# Designing an antibody Fv against the iron donor protein CyaY

The starting design is an antibody Fv that lays its loops across the β-strands of CyaY, an iron donor protein from Pseudomonadota.

Target: MIESDFLQLTEKTFEEAEAFADANYPNSDSYREGNVLTIELEDGPSVVINRQEAMQEMWLAAPSGGFHFKHDADGSLRCTRDGVLFETYLQRALEGR

Starting design: VH: QVQLQQPGAELVMPGASVKLSCKASGYTSTYVASHWVKQRPGEGLEWIGEIFDAVGFRNDNQKFKGKATLTVDKSSSTAYMQLSSLTSEDSAVYYCARTDFYYSSTGGLDYWGQGTSVTVSS VL: DIQMTQSPSSLSASLGGKVTITCKASQDIYGELAWYQHKPGKGPRLLIHYAGYKAPGIPSRFSGSGSGRDYSFSISNLEPVDIATYYCLQYYGGNTFGAGTKLELK

A model of the two together, with the target as the first chain:
């Protein structure tokens, strides 16, 4: 994947993650510093999303562990272990799973 | 510049417990994963476990379940490892290490202490 | 659990020469492999991360490569300061060190 396309897709992913947290967890605080987005829950652990430019991956750290995501041929961001969408992992993480 | 400070040595009795410390200086981020590594004399490096407290993640090498307990104190930027029911097999150098999500994105263990030498006397 | 098989266990080489050390993972680790130098009395030193990226301040004579399960690490133009034990570490799932390679001079 061209690096500029990766950065554009992942910027959208960051924006969608923030919007999802704002809509479904209105007492959460999100903030972005460079390649790291942190979602701080009022009544739970933080969820940390890290963009790894050199690997062209997104990483997610959650209570269940650390997970790695790459874009498939259709541009969907999927876990490297099981092919499940990033959005599903994000939902699980915010639920404490 | 982050520095990880560990006590140089601990002498302990068999059957006792010891709590090892690893204090970061020059930096107080809560978004770090703290790791512990064991090396017996003449042997290789062995990963004990990790704790990333901000996200509620803990992962221990199964070999050390019941032996090592990892904790952190966020207010002092200190990671701890308690070793229980000490035997001569626990005599080793113990290193702490960290992965920092704000200032380093290598994905590996970026920062290391110089190690604490634990001797279990008999 | 992910196992790492590091080869060789020891290695003897001449100054100015080149050595290569390998690690094989029991499963795909997607390039999440690091190489460490360890000298007696000191903490380990990160040399290579993500299979092939040098850590800050690491000389160009150190290199790494690999993908999937198969990874290699090389030192060219060997110097006396390179005498050490070298370890791979997978950090994809948990963390697993290879058994180490002790580098000695001829």
């Amino acid at each position: 994947m061209i690096e500029s396309d990766f950065l554009q897709l992942t910027e959208k992913t960051f924006e969608e993650a923030e919007a999802f947290a704002d809509a479904n967890y209105p007492n959460s605080d999100s903030y972005r510093e460079g390649n790291v987005l942190t979602i701080e829950l009022e009544d739970g652990p933080s969820v940390v999303i890290n963009r790894q430019e050199a690997m062209q991956e997104m990483w997610l750290a959650a209570p269940s562990g650390g997970f790695h995501f790459k874009h498939d041929a259709d541009g969907s961001l999927r876990c490297t272990r099981d092919g499940v969408l990033f959005e599903t992992y994000l939902q699980r993480a915010l639920e404490g799973r | 510049q982050v520095q990880l400070q560990q006590p140089g040595a601990e002498l302990v009795m068999p059957g006792a417990s010891v709590k090892l410390s690893c204090k970061a200086s020059g930096y107080t981020s809560t978004y770090v994963a703290s790791h512990w590594v064991k090396q017996r004399p003449g042997e290789g490096l062995e990963w004990i476990g990790e704790i990333f407290d901000a996200v509620g993640f803990r992962n221990d090498n199964q070999k050390f379940k019941g032996k090592a307990t990892l904790t952190v104190d966020k207010s002092s930027s200190t990671a701890y490892m308690q070793l229980s029911s000490l035997t001569s097999e626990d005599s080793a150098v113990y290193y702490c290490a960290r992965t920092d999500f704000y200032y380093s994105s290598t994905g590996g263990l970026d920062y290391w202490g110089q190690g604490t030498s634990v001797t279990v006397s008999s | 659990d992910i196992q790492m098989t590091q080869s060789p266990s020891s290695l003897s080489a001449s100054l100015g020469g080149k050595v290569t050390i390998t690690c094989k993972a029991s499963q795909d680790i997607y390039g999440e492999l690091a190489w460490y130098q360890h000298k007696p009395g000191k903490g380990p030193r990160l040399l290579i991360h993500y299979a092939g990226y040098k850590a800050p301040g690491i000389p160009s004579r150190f290199s790494g490569s690999g993908s999937g399960r198969d990874y290699s690490f090389s030192i060219s133009n060997l110097e006396p300061v390179d005498i050490a034990t070298y370890y791979c570490l997978q950090y994809y799932g948990g963390n697993t060190f290879g058994a180490g390679t002790k580098l000695e001079l001829k």

Binder residues are marked HC (heavy chain) or LC (light chain) and numbered sequentially along each chain. Unmarked residues belong to the target.

CDR-H1 sits over T38, E40 and V48, while CDR-H2 meets S46 and the stretch from A61 to G65. CDR-H3 reaches E33 and N50, and the light chain covers M55, W59, H68 and R81.

Every structure and outcome here is a computational estimate, not a measurement. Each round mutates the baseline, meaning the best design so far, and is judged against it.

## Round 1: LC E32Y

LC E32, in CDR-L1, lies against H68 and hydrogen-bonds to it. Is the tyrosine version a better binder than the baseline?

Prediction: No, they are computed to be on par, and the baseline stays. Tyrosine still rests on H68 but bonds to E57 instead, apparently an even trade.

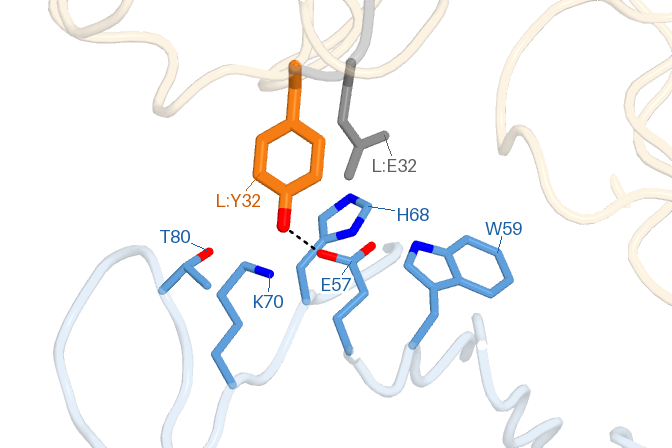
LC E32Y near E57, W59 and H68, with the old side chain gray, the new one orange and target residues blue. Only one of the repeated predictions is pictured each time, with dashes for its possible hydrogen bonds; the text counts only contacts that most of the models share.

## Round 2: HC Y31F

HC Y31, in CDR-H1, covers T38 and V48 and hydrogen-bonds to E40. What is the binding outcome with phenylalanine?

Prediction: Greatly impaired binding is expected, so tyrosine stays. Phenylalanine lacks the hydroxyl, but no reliable pose emerges to show whether that is the cause.

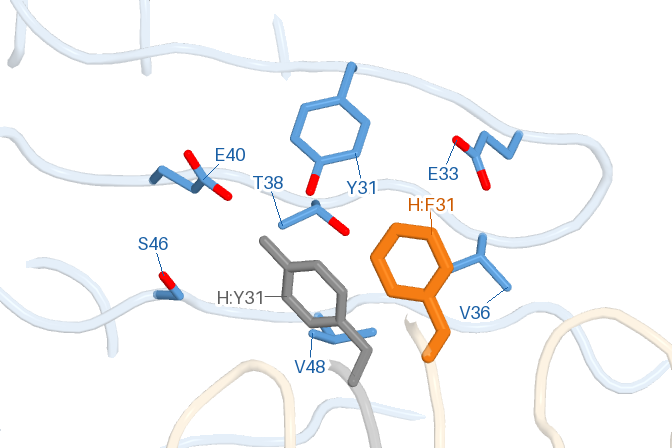
HC Y31F beside target T38, E40 and V48.

## Round 3: LC Y50Q

LC Y50, in CDR-L2, leans on M55 and W59. Does glutamine improve, impair or maintain binding?

Prediction: It likely maintains modelled binding, and is not adopted. Glutamine keeps M55 but leaves W59. Meanwhile HC F57 reaches P63, and LC E32 swaps its H68 hydrogen bond for a salt bridge to R81, which may compensate.

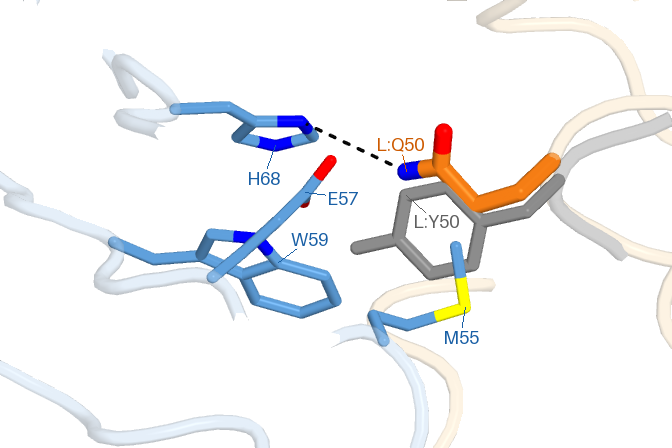
LC Y50Q near M55 and W59, with the old binder laid onto the new pose.

## Round 4: LC Y30H

LC Y30, in CDR-L1, only grazes T80. Does histidine favour or disfavour binding?

Prediction: It is predicted to favour binding, and LC Y30H joins the baseline. The smaller ring settles against R81, suggesting a better fit to this target loop. Heavy-chain adjustments may contribute: HC Y31 gains S46, HC F57 gains P63 and HC F101 gains A61, although HC V55 leaves V48.

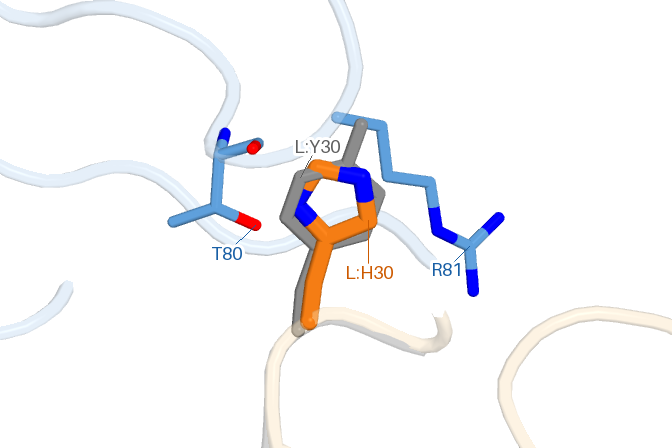
LC Y30H near T80 and R81, with the old binder laid onto the new pose.

## Round 5: HC Y31W

HC Y31 now touches T38, S46 and V48 while bonding to E40. Does the tryptophan version bind better than the baseline?

Prediction: No, it is modelled as a poorer binder and is dropped. Tryptophan covers the same residues but loses the E40 bond. Its extra bulk finds no new partner and may be awkward on this strand surface.

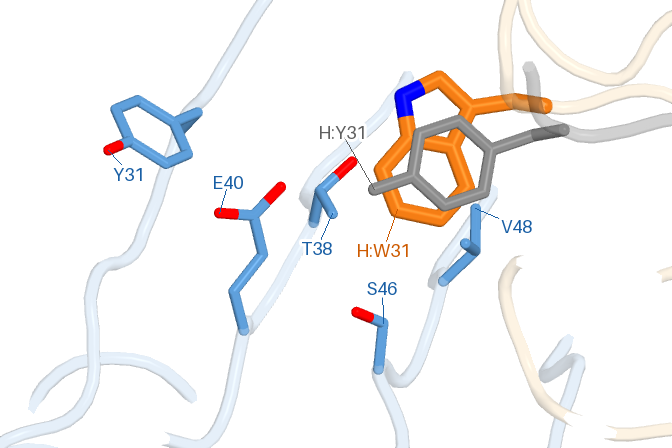
HC Y31W beside target T38, E40, S46 and V48.

## Round 6: HC F101R

HC F101, in CDR-H3, nestles among V48, N50, W59 and A61, with a backbone hydrogen bond to N50. How would you characterise the effect of arginine?

Prediction: Impaired binding is expected, so phenylalanine stays. Arginine makes backbone bonds to N50 and Q52 but packs only against W59, and its charge probably suits this largely nonpolar patch poorly. Elsewhere LC Y50 gains a bond to Q52, but HC Y102 leaves V36, and LC E32 loses the baseline's salt bridge to R81 and nears the like-charged E57.

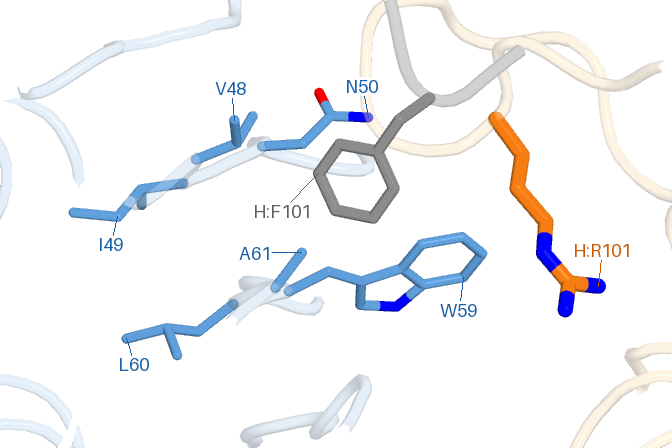
HC F101R among V48, N50, W59 and A61.

## Round 7: HC F52L

HC F52, in CDR-H2, rests on A61. Would you expect leucine to improve, impair or maintain binding?

Prediction: It likely impairs computed binding severely, and is dropped. Leucine scarcely reaches A61. HC V55 regains V48, but S46 loses both its contact with HC Y31 and its backbone bond with HC A54. The ring may be needed to reach the small alanine and brace the loop.

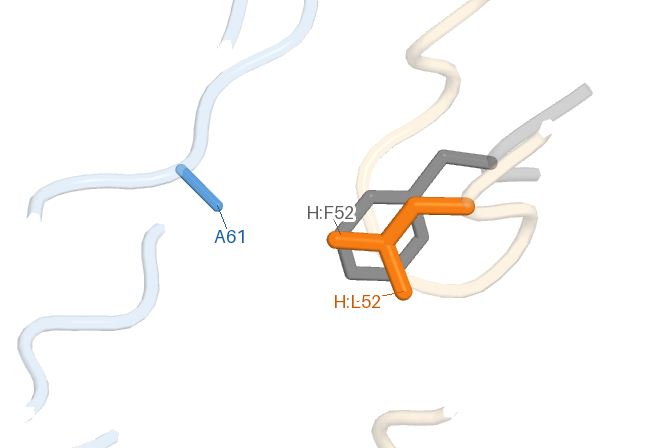
HC F52L beside A61.

## Round 8: HC A54V/F57G

In CDR-H2, HC A54 bonds backbone to backbone with S46, and HC F57 lies along P63, S64 and G65. Do valine and glycine together favour or disfavour binding?

Prediction: They strongly disfavour predicted binding, and neither is kept. No dependable pose emerges. Valine may crowd the backbone pairing, while glycine removes a ring and may loosen the loop, but their effects cannot be separated.

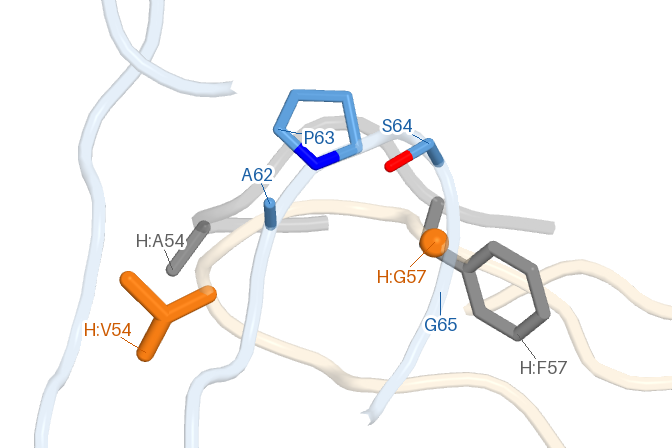
HC A54V/F57G with A62, P63, S64 and G65.

## Round 9: HC G56T

HC G56, also in CDR-H2, just brushes P45 and P63. Is the threonine version a better binder than the baseline?

Prediction: No, it is predicted to be far poorer, so glycine stays. The pose is too uncertain for contacts to explain this. A side chain that branches next to the backbone may strain the loop.

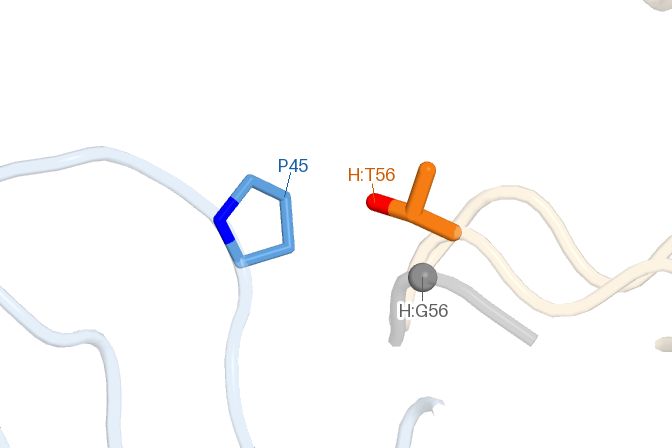
HC G56T beside P45.

## Round 10: HC Y31L

HC Y31 still spans T38, S46 and V48 and bonds to E40. What is the binding outcome with leucine?

Prediction: Essentially unchanged binding is expected, and the baseline stands. Leucine touches only V48, which HC V55 also regains. The E40 bond therefore seems dispensable, and its loss alone cannot explain the phenylalanine and tryptophan results. Side-chain shape may matter more.

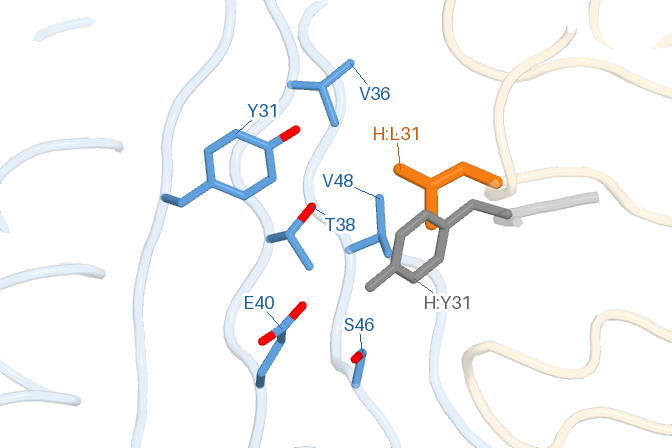
HC Y31L beside target T38, E40, S46 and V48.

## Round 11: HC F52W

The ring of HC F52 sits on A61. Does tryptophan improve, impair or maintain binding?

Prediction: It likely impairs modelled binding greatly, and is dropped. No trustworthy pose is found. Since the smaller leucine also fares badly, this site appears closely sized to phenylalanine.

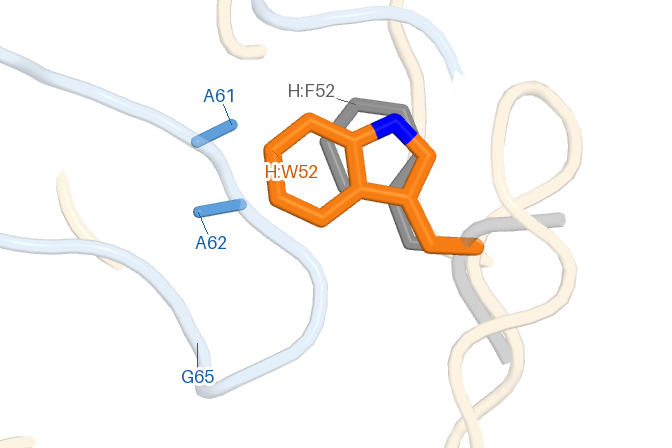
HC F52W near A61, A62 and G65, with the variant laid onto the earlier design's pose.

## Round 12: HC G107F

HC G107, in CDR-H3, makes only glancing contact with W59. Does phenylalanine favour or disfavour binding?

Prediction: It is computed to favour binding, and HC G107F is carried forward. The ring lies against W59, G66, F67 and H68, probably filling space that glycine leaves empty beside an aromatic-rich surface. HC Y102 also gains T38, and the framework residue LC H49 meets M55.

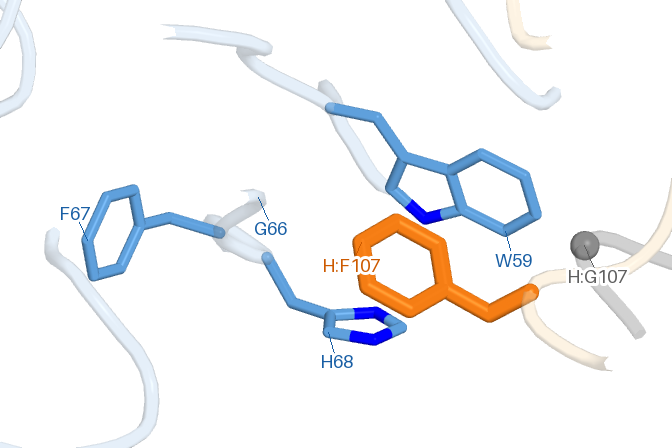
HC G107F with W59, G66, F67 and H68.

## Round 13: HC A54L/LC Y92D

HC A54 pairs with the S46 backbone. LC Y92, in CDR-L3, leans on R81 and makes a backbone hydrogen bond to it. Is the version with leucine and aspartate a better binder?

Prediction: No, it is expected to be poorer, and neither mutation is kept. Both backbone bonds survive, leucine touches S46 and V48, and aspartate forms a salt bridge with R81. However, HC Y31 shifts from E40 and S46 toward E33 and V36, and R81 loses the tyrosine's packing. Either change might outweigh the gains, so neither mutation can be blamed alone.

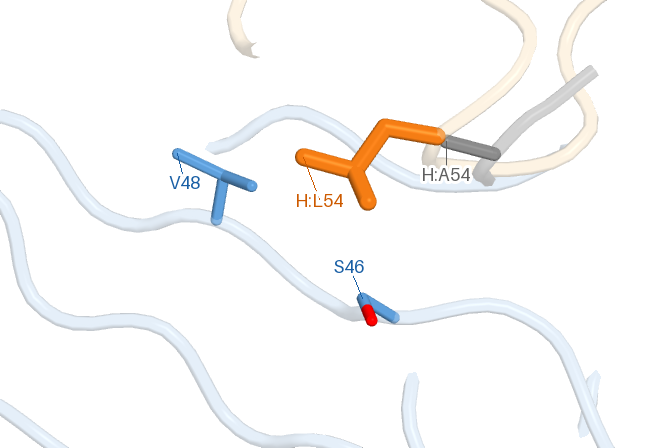
HC A54L beside S46 and V48.

## Round 14: HC G56R/LC Y91D

HC G56 skims P45 and P63, while LC Y91, in CDR-L3, hardly meets H68 and R81. How would you characterise the effect of arginine and aspartate together?

Prediction: Improved binding is expected, and both mutations join the baseline. Arginine lies along G44 and P45, and aspartate makes a backbone hydrogen bond to R81. Engaging both loosely used positions plausibly helps, though each one's share is unknown. Glycine is evidently not essential at HC 56.

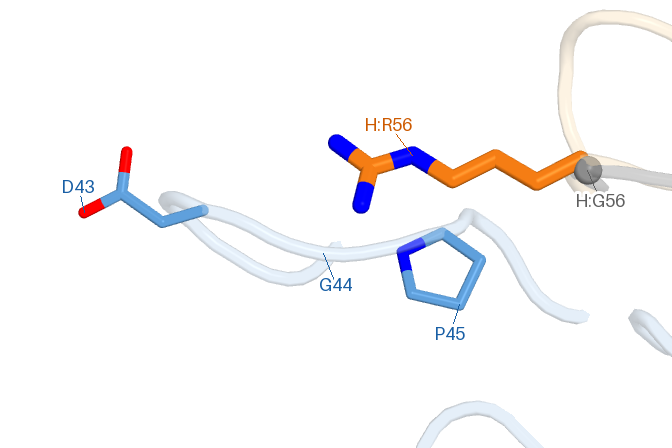
HC G56R beside D43, G44 and P45.

## Round 15: HC S105N

HC S105, in CDR-H3, lies at the fringe of Q52 and W59. Would asparagine improve, impair or maintain binding?

Prediction: It likely maintains computed binding, so serine stays. Asparagine is equally peripheral, suggesting that neither small polar side chain contributes much.

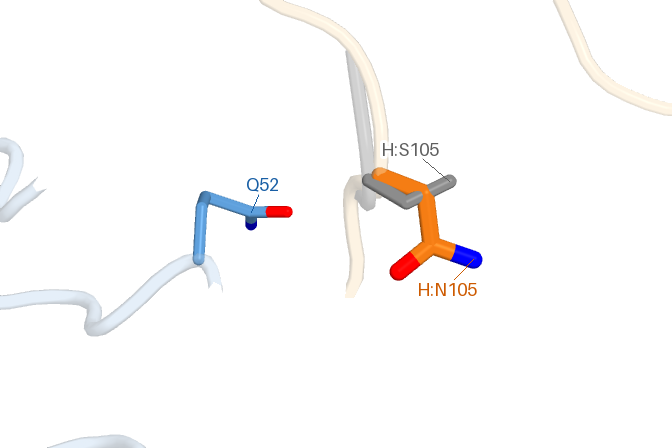
HC S105N beside Q52.

## Round 16: LC E32Y

In the present baseline, LC E32 rests on H68 and forms a salt bridge with R81. Does tyrosine favour or disfavour binding here?

Prediction: It strongly disfavours modelled binding, so glutamate stays. Tyrosine keeps the H68 packing and bonds to E57 and H68, but cannot form the salt bridge. CDR-H3 also loosens: HC F101 leaves A61, HC Y102 leaves T38 and HC S104 loses its backbone bond to Q52. In round 1 this salt bridge is not there to lose, which may explain why the same mutation is neutral in that setting.

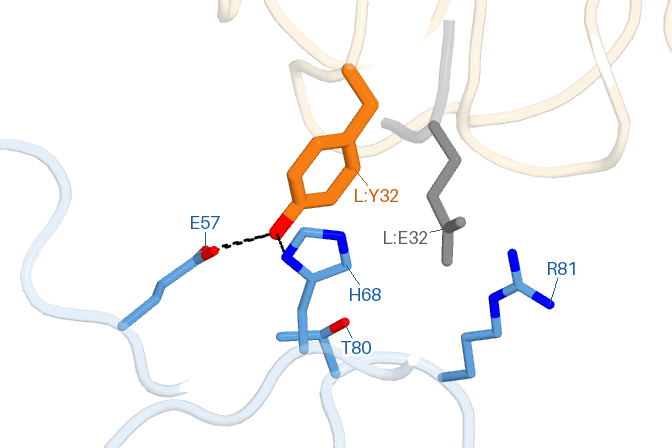
LC E32Y with E57, H68, T80 and R81.

## Round 17: HC V55S/F107L

HC V55, in CDR-H2, covers A61 and A62, and HC F107 spans W59, G66, F67 and H68. Does the version with serine and leucine bind better than the baseline?

Prediction: No, it is predicted to be a much poorer binder and is dropped. Serine moves onto P63 and bonds to its backbone, while leucine touches M55, W59 and H68 but misses G66 and F67. The pose shifts, taking HC Y31 off T38 and E40 and moving HC F52 from A61 to G65. Reduced nonpolar bulk probably lets the Fv slide, though either mutation could be responsible.

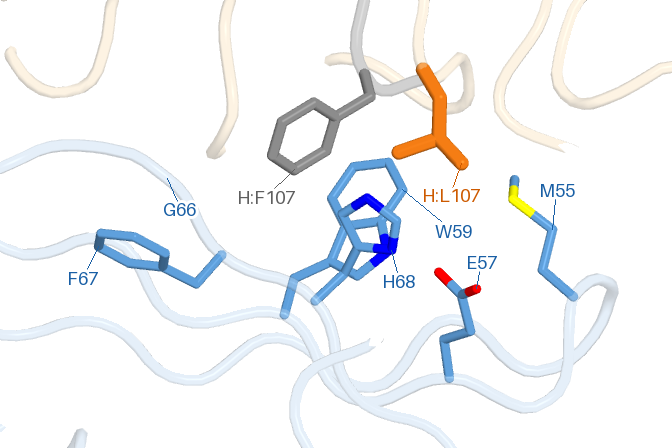
HC F107L near M55, W59, G66, F67 and H68.

## The final design

The best design carries HC G56R/G107F and LC Y30H/Y91D. It is predicted to bind far better than the starting design, and its interface is modelled with confidence.

Final design: VH: QVQLQQPGAELVMPGASVKLSCKASGYTSTYVASHWVKQRPGEGLEWIGEIFDAVRFRNDNQKFKGKATLTVDKSSSTAYMQLSSLTSEDSAVYYCARTDFYYSSTFGLDYWGQGTSVTVSS VL: DIQMTQSPSSLSASLGGKVTITCKASQDIHGELAWYQHKPGKGPRLLIHYAGYKAPGIPSRFSGSGSGRDYSFSISNLEPVDIATYYCLQDYGGNTFGAGTKLELK

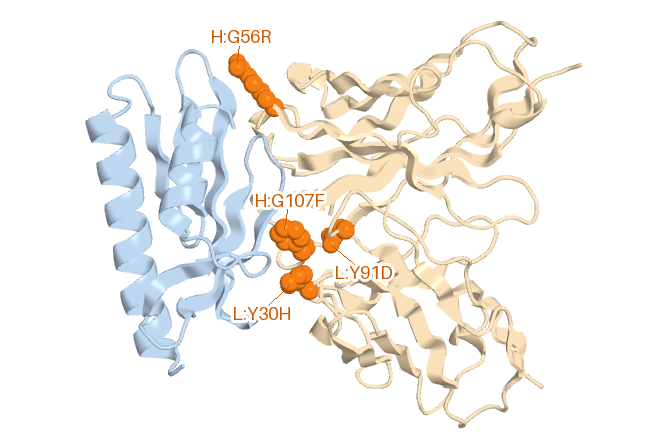
The whole final complex, with the target pale blue, the binder pale orange and side chains that differ from the start as orange spheres.

## What CyaY wants from a binder

The predictions favour well-fitted aromatic rings on the target's strands: phenylalanine at HC 52 and HC 101 around A61, and at HC 107 against W59 and G66 to H68. They argue against leucine or tryptophan at HC 52 and arginine at HC 101. At HC 31, tyrosine or leucine does better than phenylalanine or tryptophan.

In CDR-H2, they favour keeping the small HC A54 paired with the S46 backbone, the nonpolar HC V55 on A61 and A62, and the HC F57 ring along P63 to G65, although these positions are tested only in double mutants. At HC 56, threonine is best avoided, while arginine is favoured together with LC D91.

Around R81, they favour histidine at LC 30, a salt-bridging glutamate at LC 32, and backbone hydrogen bonds from LC D91 and LC Y92. Glutamine at LC 50 and asparagine at HC 105 make little difference where tried. Extra hydrogen bonds are not predicted to pay when they come at the cost of established packing.